# Shaping a minibinder for a glyoxalase-family protein

A phenylalanine juts from a helix near the end of our target, a glyoxalase/bleomycin resistance protein/dioxygenase superfamily protein from Actinomycetes. Around it lie nonpolar side chains and loops dotted with charges.

The target sequence: MSYADGPITQIAWVTDDIEKAERFFVTHFGVRKWTRIPDVVFGPRTCTYRGRPADFTAHIALSYLDDIQLELIQPIRGESIYAEFLARRGPGLHHVCFEPDDFDGAVAAAERDGLTVVQRGDMAADMRFAYVDGASEGVPFIELAEIGPAMRAFFDQVRRSAT

The starting 76-residue minibinder: MTEFERVKKNIIAFHMPYAQAFEDATGLEGYAADVRAYFDENYGDSDDPEELQLGMFDAIVEVAKERGAEHKLERN

Folding the sequences together gives this model.
């Protein structure tokens, strides 16, 4: 079973200036509106970073082009794969996301195949995520996500406001 | 406004539209207002940002239970 089955559901960038990144997409790529989510907490009770309890925050912005979610991430404080990326490469394309039908099975398959899950979280009852590192192949990070009904409803609202 | 006050404000500001979107999708009138009231009563004195963020999710779940709608929050 491929752990990245199904369509890409999201494309995401890391940025050091989320307002500037938002304006670039609005000006040049047909993005009508971003929904900004400032100061998102990724804490030690819910998230891990490279096998350790996480403690970081980021600004997040979401929008849509048709059915593809766009995400901008500005790391603010603490260690994260986003902060590593920004320090190493500057702003840029960071990951694509898939929503496998069997989230736990997909994560287990990636690990069984020798890939490393470098960051993960369970953001309450309604969303789980895991980042798989494909760096040896020049591939962006691959995010696997499990989206519950409430988070899905919120995403649908973001999509409607963006179109 | 202190940094803690800004972060707390932003945690609330994100979760209220999320609760409202759930209310709109499910038809549970007054759900979002009840979520805010539950959060204020049970977590309003916290000084820990992760506790506040988890507390918003706790409020989301507990108010859904009170409305008989907890099953609508299950992952599928």
């Amino acid at each position: 079973m491929s752990y990245a089955d199904g369509p890409i559901t999201q494309i995401a960038w890391v940025t050091d200036d989320i307002e500037k990144a938002e304006r670039f997409f609005v000006t040049h790529f047909g993005v009508r509106k971003w929904t900004r989510i400032p100061d998102v907490v990724f804490g030690p009770r819910t998230c891990t970073y490279r096998g350790r309890p996480a403690d970081f925050t980021a600004h997040i912005a979401l929008s849509y082009l048709d059915d593809i979610q766009l995400e901008l991430i500005q790391p603010i404080r603490g260690e994260s794969i986003y902060a590593e990326f920004l320090a190493r490469r500057g702003p840029g394309l960071h990951h694509v996301c898939f929503e496998p039908d069997d989230f736990d099975g997909a994560v287990a398959a990636a690990e069984r195949d020798g890939l490393t899950v470098v960051q993960r979280g369970d953001m309450a009852a309604d969303m789980r995520f895991a980042y798989v590192d494909g760096a040896s192949e020049g591939v962006p990070f691959i995010e696997l996500a499990e989206i519950g009904p409430a988070m899905r409803a919120f995403f649908d609202q973001v999509r409607r406001s963006a179109t | 406004m202190t940094e803690f006050e800004r972060v707390k404000k932003n945690i609330i500001a994100f979760h209220m539209p999320y609760a409202q979107a759930f209310e709109d999708a499910t038809g549970l009138e007054g759900y979002a207002a009840d979520v805010r009231a539950y959060f204020d009563e049970n977590y309003g004195d916290s000084d820990d940002p992760e506790e506040l963020q988890l507390g918003m999710f706790d409020a989301i779940v507990e108010v859904a239970k009170e409305r008989g709608a907890e099953h609508k929050l299950e992952r599928n």

Every structure and binding outcome here is computed, not measured. Each candidate mutates the best binder so far, called the reference, and is compared with it.

## 1. Position 73

The first candidate changes L to K at position 73, in helix 4, where leucine grazes target residues A125, D126, P149 and A150. It is predicted to bind far worse, with no reliable bound arrangement. Such light contacts hardly explain this, though leucine may support the binder's own fold.

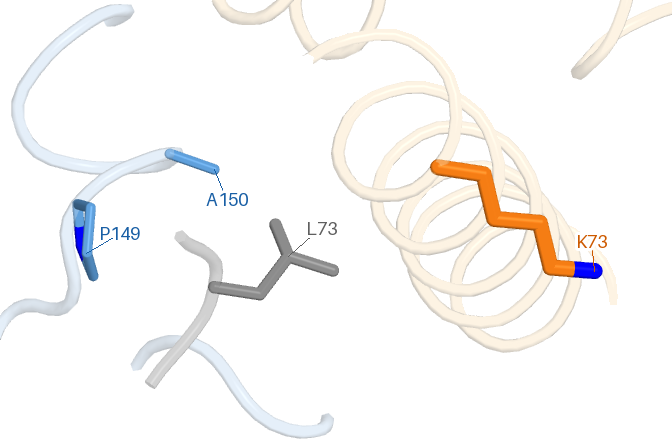
L to K at position 73, overlaid on the reference pose, with the old side chain gray, the new one orange and target P149 and A150 blue. Throughout, dashed lines are the polar contacts of just the one model drawn; the text counts only contacts that most of the models share.

## 2. Positions 10 and 50

N to R at position 10 comes with E to Q at position 50. In helix 1, N10 touches target P38 and hydrogen-bonds to D39. In helix 3, E50 lies against target V41, G43, P44 and R45, hydrogen-bonding to the R45 backbone.

Predicted binding is far worse, and the binder cannot be placed with confidence. Arginine's bulk or the loss of a negative charge beside target R45 could be responsible.

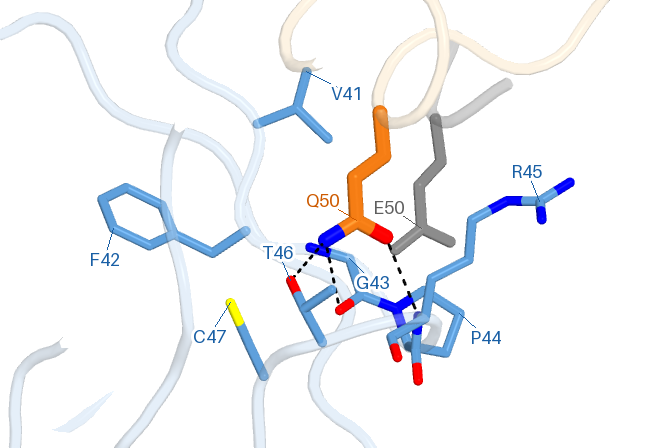
E to Q at position 50, beside target V41 through C47.

## 3. Positions 14 and 53

Here F to I at position 14 joins Q to H at position 53. F14, in helix 1, rests on target I37 and F154, while Q53, in helix 3, touches target V41 and hydrogen-bonds to its backbone. The pair is predicted to bind far worse. No dependable complex emerges, and neither mutation can be blamed alone.

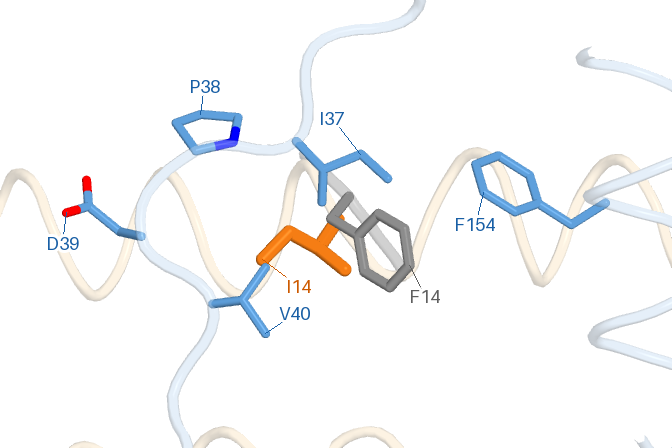
F to I at position 14, with target I37 through V40 and F154.

## 4. Positions 49 and 53

P to F at position 49 replaces a helix 3 proline that skims target V41, and Q to M at position 53 replaces that valine's hydrogen-bond partner. The prediction is far worse binding, without a trustworthy pose. Methionine cannot donate the bond, but the new ring might also interfere.

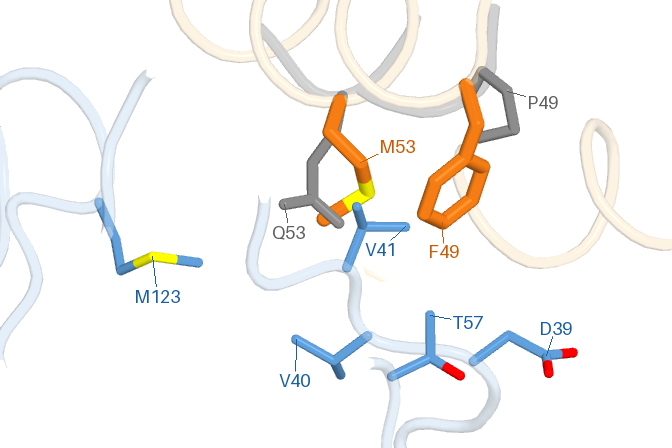
P to F at position 49 and Q to M at position 53, overlaid on the reference pose near target V41, T57 and M123.

## 5. Position 53

Q to L at position 53 changes only the glutamine bonded to target V41. This candidate is predicted to bind worse. Leucine still touches V41, but the hydrogen bond goes, as does binder E50's contact with that valine. An exposed backbone probably prefers a polar neighbor.

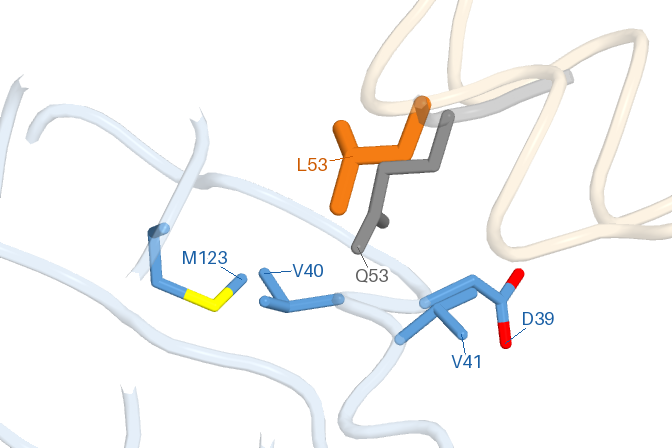
Q to L at position 53, near target D39, V40, V41 and M123.

## 6. Positions 53 and 75

Q to N at position 53 shortens the amide facing target V41. Alongside it, R to K at position 75 replaces a tail arginine that hydrogen-bonds to the target's A125 backbone, forms a salt bridge with E146 and sits against positively charged R128.

This candidate is predicted to bind far better and becomes the reference. N53 touches target V41 and K75 touches target E146, without the earlier polar bonds. Relief from repulsion by R128 may help, as may the shorter amide's fit, but their effects cannot be separated.

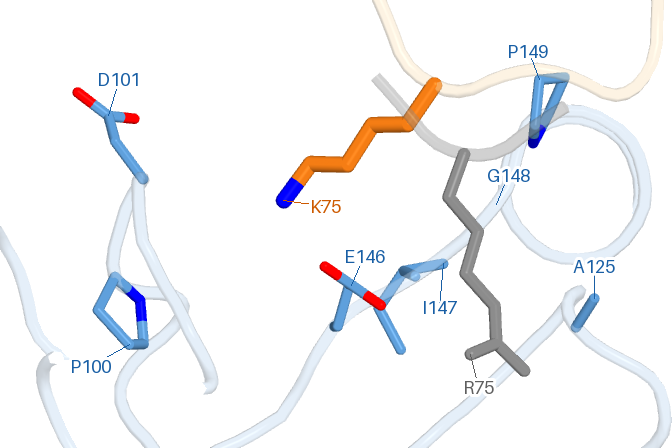
R to K at position 75, with target P100, D101, A125 and E146 through P149.

## 7. Position 13

A to E at position 13 alters a helix 1 residue with no lasting target contact. Predicted binding is better, so the mutation is kept. Glutamate makes no steady contact either, but binder I11 now meets target V41, and binder Y18 reaches target A124 and hydrogen-bonds to the D126 backbone. The benefit seems indirect, perhaps through how the helix settles.

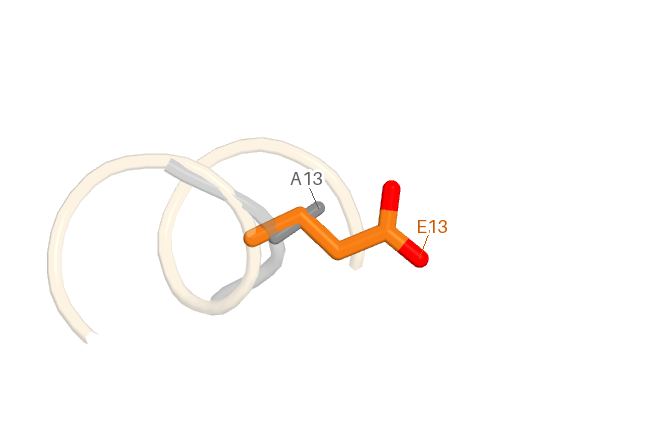
A to E at position 13, with no target residue near enough to draw.

## 8. Positions 11 and 25

Helix 1 receives I to Y at position 11 and A to M at position 25. I11 leans on target V41, while A25 brushes target A153. Together they are predicted to make binding far worse.

M25 gains contact with target P149 and A153, but Y11 finds no steady partner, and binder Y18 loses its bond to the target's D126 backbone. Either larger side chain might shift the helix.

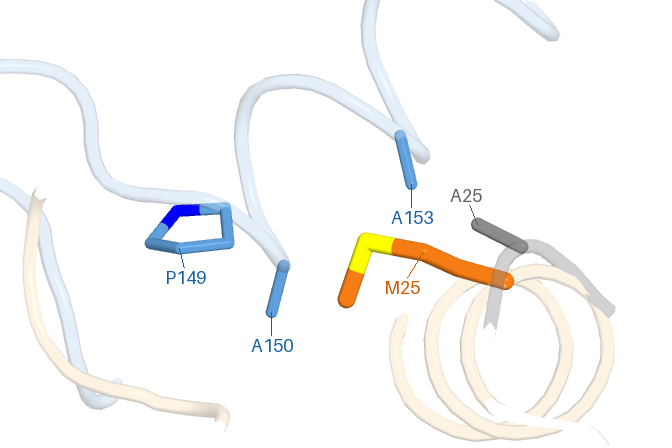
A to M at position 25, facing target P149, A150 and A153.

## 9. Position 57

F to R at position 57 replaces a helix 3 ring lying across target D122 through A125. The result is predicted to bind better and takes over as the reference. Arginine retains contact with target A124 and A125 and adds a salt bridge to D122. It likely suits this patch by offering both a hydrocarbon stem and a charged tip.

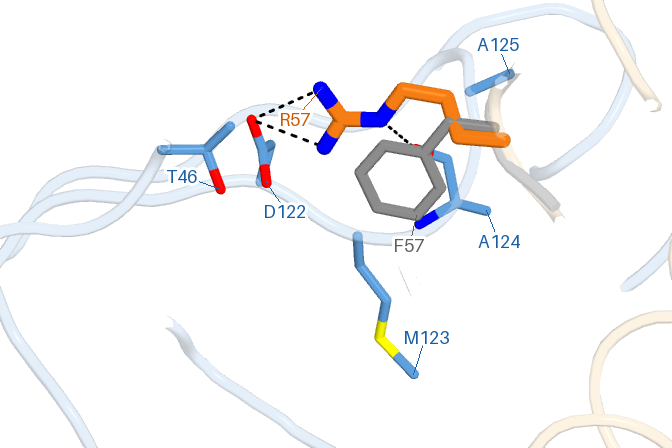
F to R at position 57, beside target T46 and D122 through A125.

## 10. Position 14

F to V at position 14 shrinks a side chain now nestled among target I37, M123, A124 and F154. Modelled binding gets worse. Of those four, valine reaches only I37, and binder Y18 also loses contact with target F154. This nonpolar patch appears to need a large side chain.

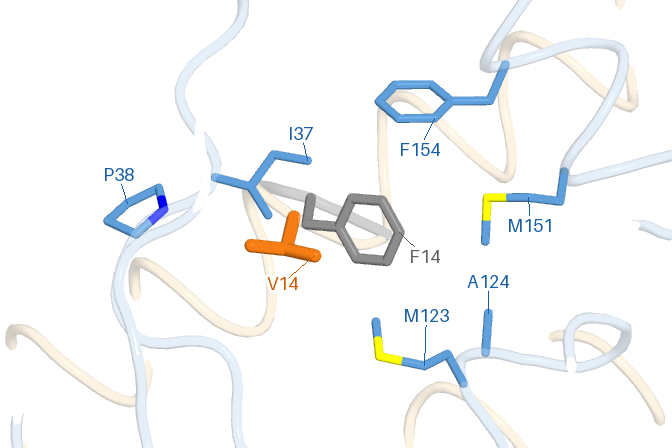
F to V at position 14, among target I37, M123, A124 and F154.

## 11. Position 7

V to I at position 7 enlarges a helix 1 residue resting on target D39. Predicted binding is about the same, and the reference stays. Isoleucine makes the same contact, so its extra carbon apparently adds little.

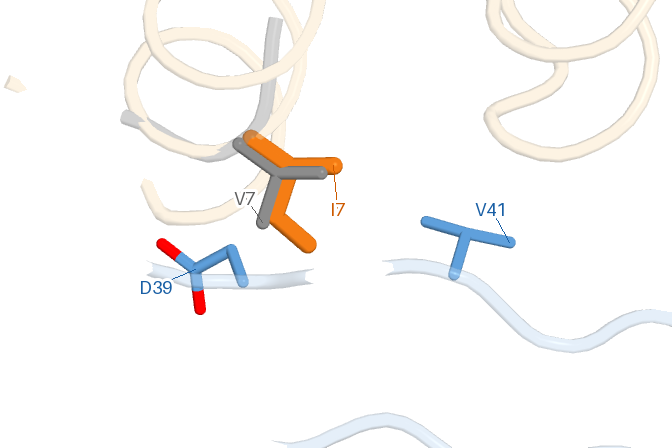
V to I at position 7, near target D39 and V41.

## 12. Position 72

In helix 4, K to V at position 72 replaces a lysine that just reaches target P149. The candidate is predicted to bind worse. Valine's contact is equally faint, so the interface offers no clear explanation. Its branching next to the backbone may weaken this helix.

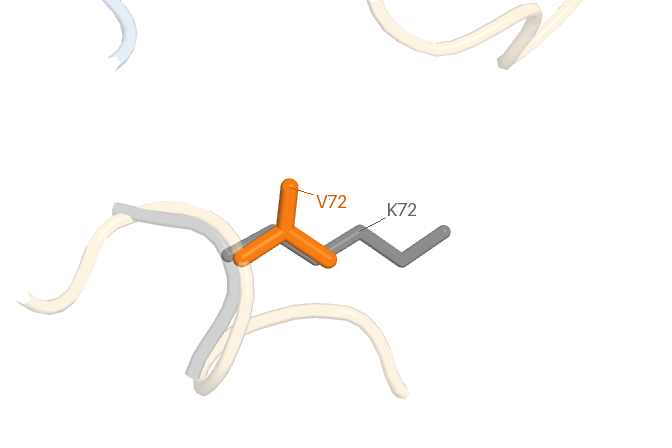
K to V at position 72, with no target residue within drawing range.

## 13. Position 75

K to R at position 75 restores arginine where lysine now only skirts target P100, D101, E146, I147 and P149. Predicted binding hardly changes, so lysine remains.

Arginine regains the salt bridge to target E146 and hydrogen-bonds to the D101 backbone, without its earlier contact with R128. Extra bonds from a flexible tail may be worth little. The tie also hints that N53 matters in candidate 6, although the surrounding sequence now differs.

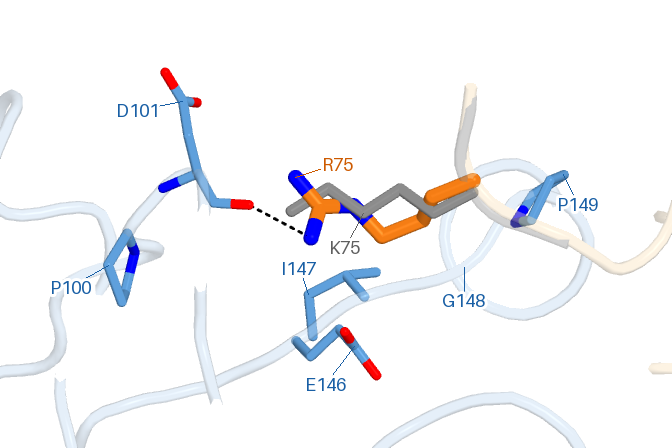
K to R at position 75, with target P100, D101 and E146 through P149.

## 14. Position 72

K to L at position 72 again replaces the lysine at the edge of target P149. Predicted binding holds level, leaving the reference in place. Leucine also only grazes P149. Like lysine, it favors helices more than valine does, which suggests a structural role for this position.

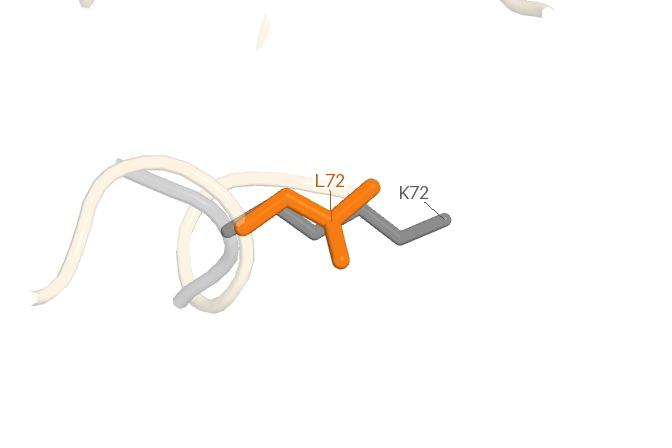
K to L at position 72, with no target residue close enough to show.

## 15. Position 57

R to K at position 57 swaps the positive group paired with target D122. The two versions are predicted to bind about equally, and arginine stays. Lysine preserves the salt bridge and the contacts with target A124 and A125, suggesting that either long, positive side chain will serve.

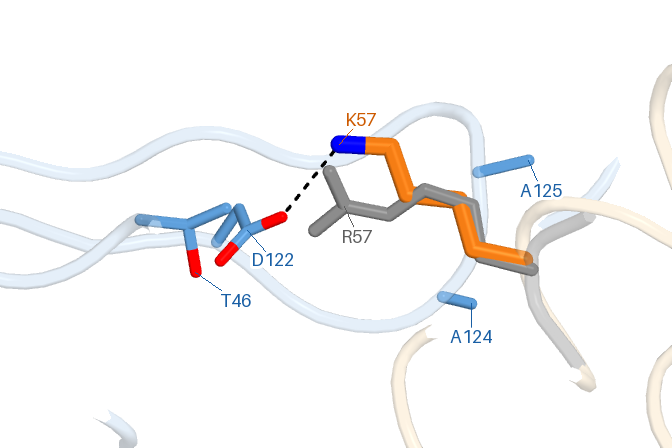
R to K at position 57, near target T46, D122, A124 and A125.

## 16. Position 21

A to S at position 21 adds a hydroxyl where helix 1 meets target A153, F154 and Q157. Expected binding is essentially unchanged, and the reference stands. Serine loses Q157 but keeps the other two contacts, probably because it is still small.

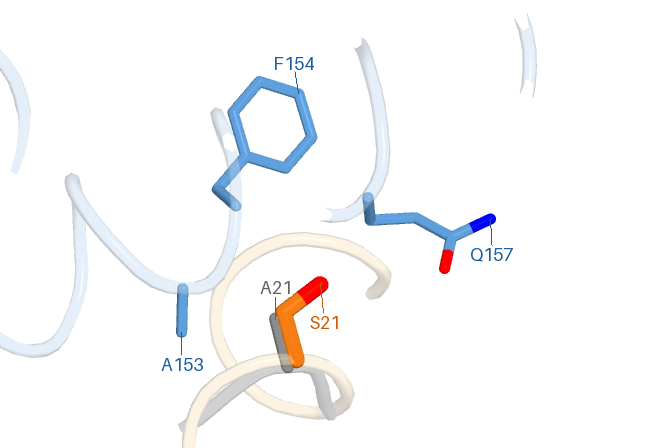
A to S at position 21, against target A153, F154 and Q157.

## 17. Positions 53 and 57

N to S at position 53 accompanies R to I at position 57. In the current reference, N53 hydrogen-bonds to the target's V41 backbone, and R57 pairs with target D122. This combination is predicted to bind worse. Serine scarcely reaches V41, while isoleucine keeps the contacts with target A124 and A125 but loses the salt bridge. Either loss could account for the decline.

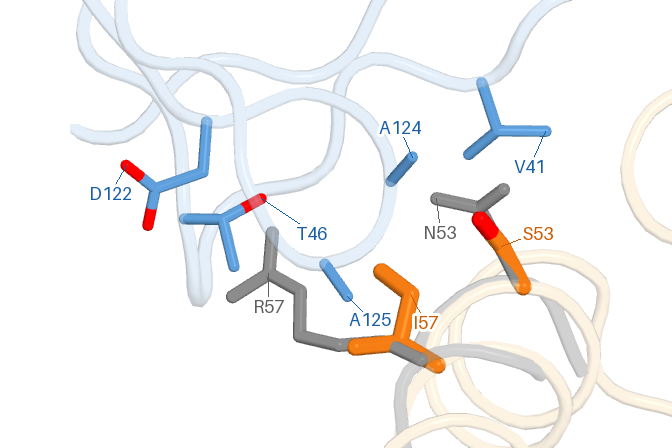
N to S at position 53 and R to I at position 57, with target V41, T46, D122, A124 and A125.

## 18. Position 18

Y to V at position 18 removes a helix 1 ring that touches target A124, A150, M151 and F154 and hydrogen-bonds to D126 and the A125 backbone. Predicted binding stays about the same, and tyrosine is retained.

Valine loses both bonds but still meets target A150, M151 and F154. New contacts may compensate, with binder I11, F14 and P17 reaching target V41, M151 and F154, respectively.

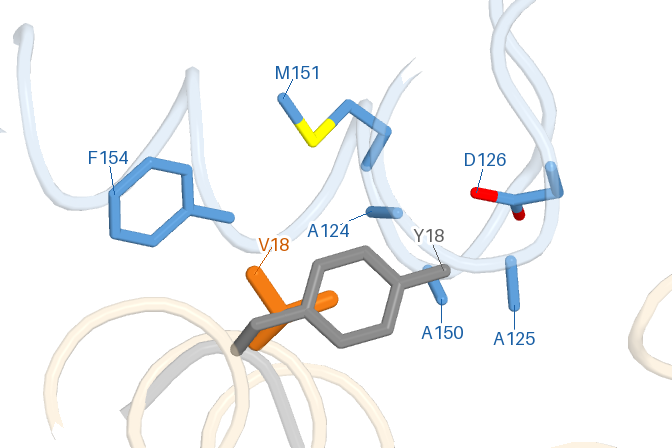
Y to V at position 18, among target A124 through D126, A150, M151 and F154.

## What the predictions favor

The best design is candidate 9, predicted to bind far better than the start. It carries A to E at position 13, Q to N at position 53, F to R at position 57 and R to K at position 75.

Its sequence: MTEFERVKKNIIEFHMPYAQAFEDATGLEGYAADVRAYFDENYGDSDDPEELNLGMRDAIVEVAKERGAEHKLEKN

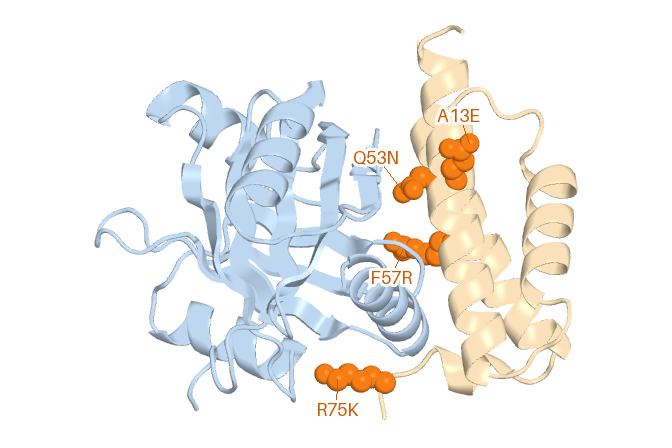
The final complex, with the target pale blue, the binder pale orange and side chains that differ from the start as orange spheres.

Binder helices 1 and 3 carry the modelled interface. On helix 1, the predictions favor a large nonpolar ring at position 14, against target I37 and F154. Position 18 accepts tyrosine or valine, position 21 accepts small alanine or serine, and glutamate at 13 seems to help indirectly. Binder R6 and N10 supply polar partners for target D39, though neither is tested alone.

On helix 3, they favor a long, positive side chain at 57 for target D122. The best design also places an amide at 53 beside the target's V41 backbone and glutamate at 50 beside target R45.

The single mutations to avoid, by these predictions, are valine at 14 or 72, leucine at 53 and especially lysine at 73, a position that matters despite making little contact with the target.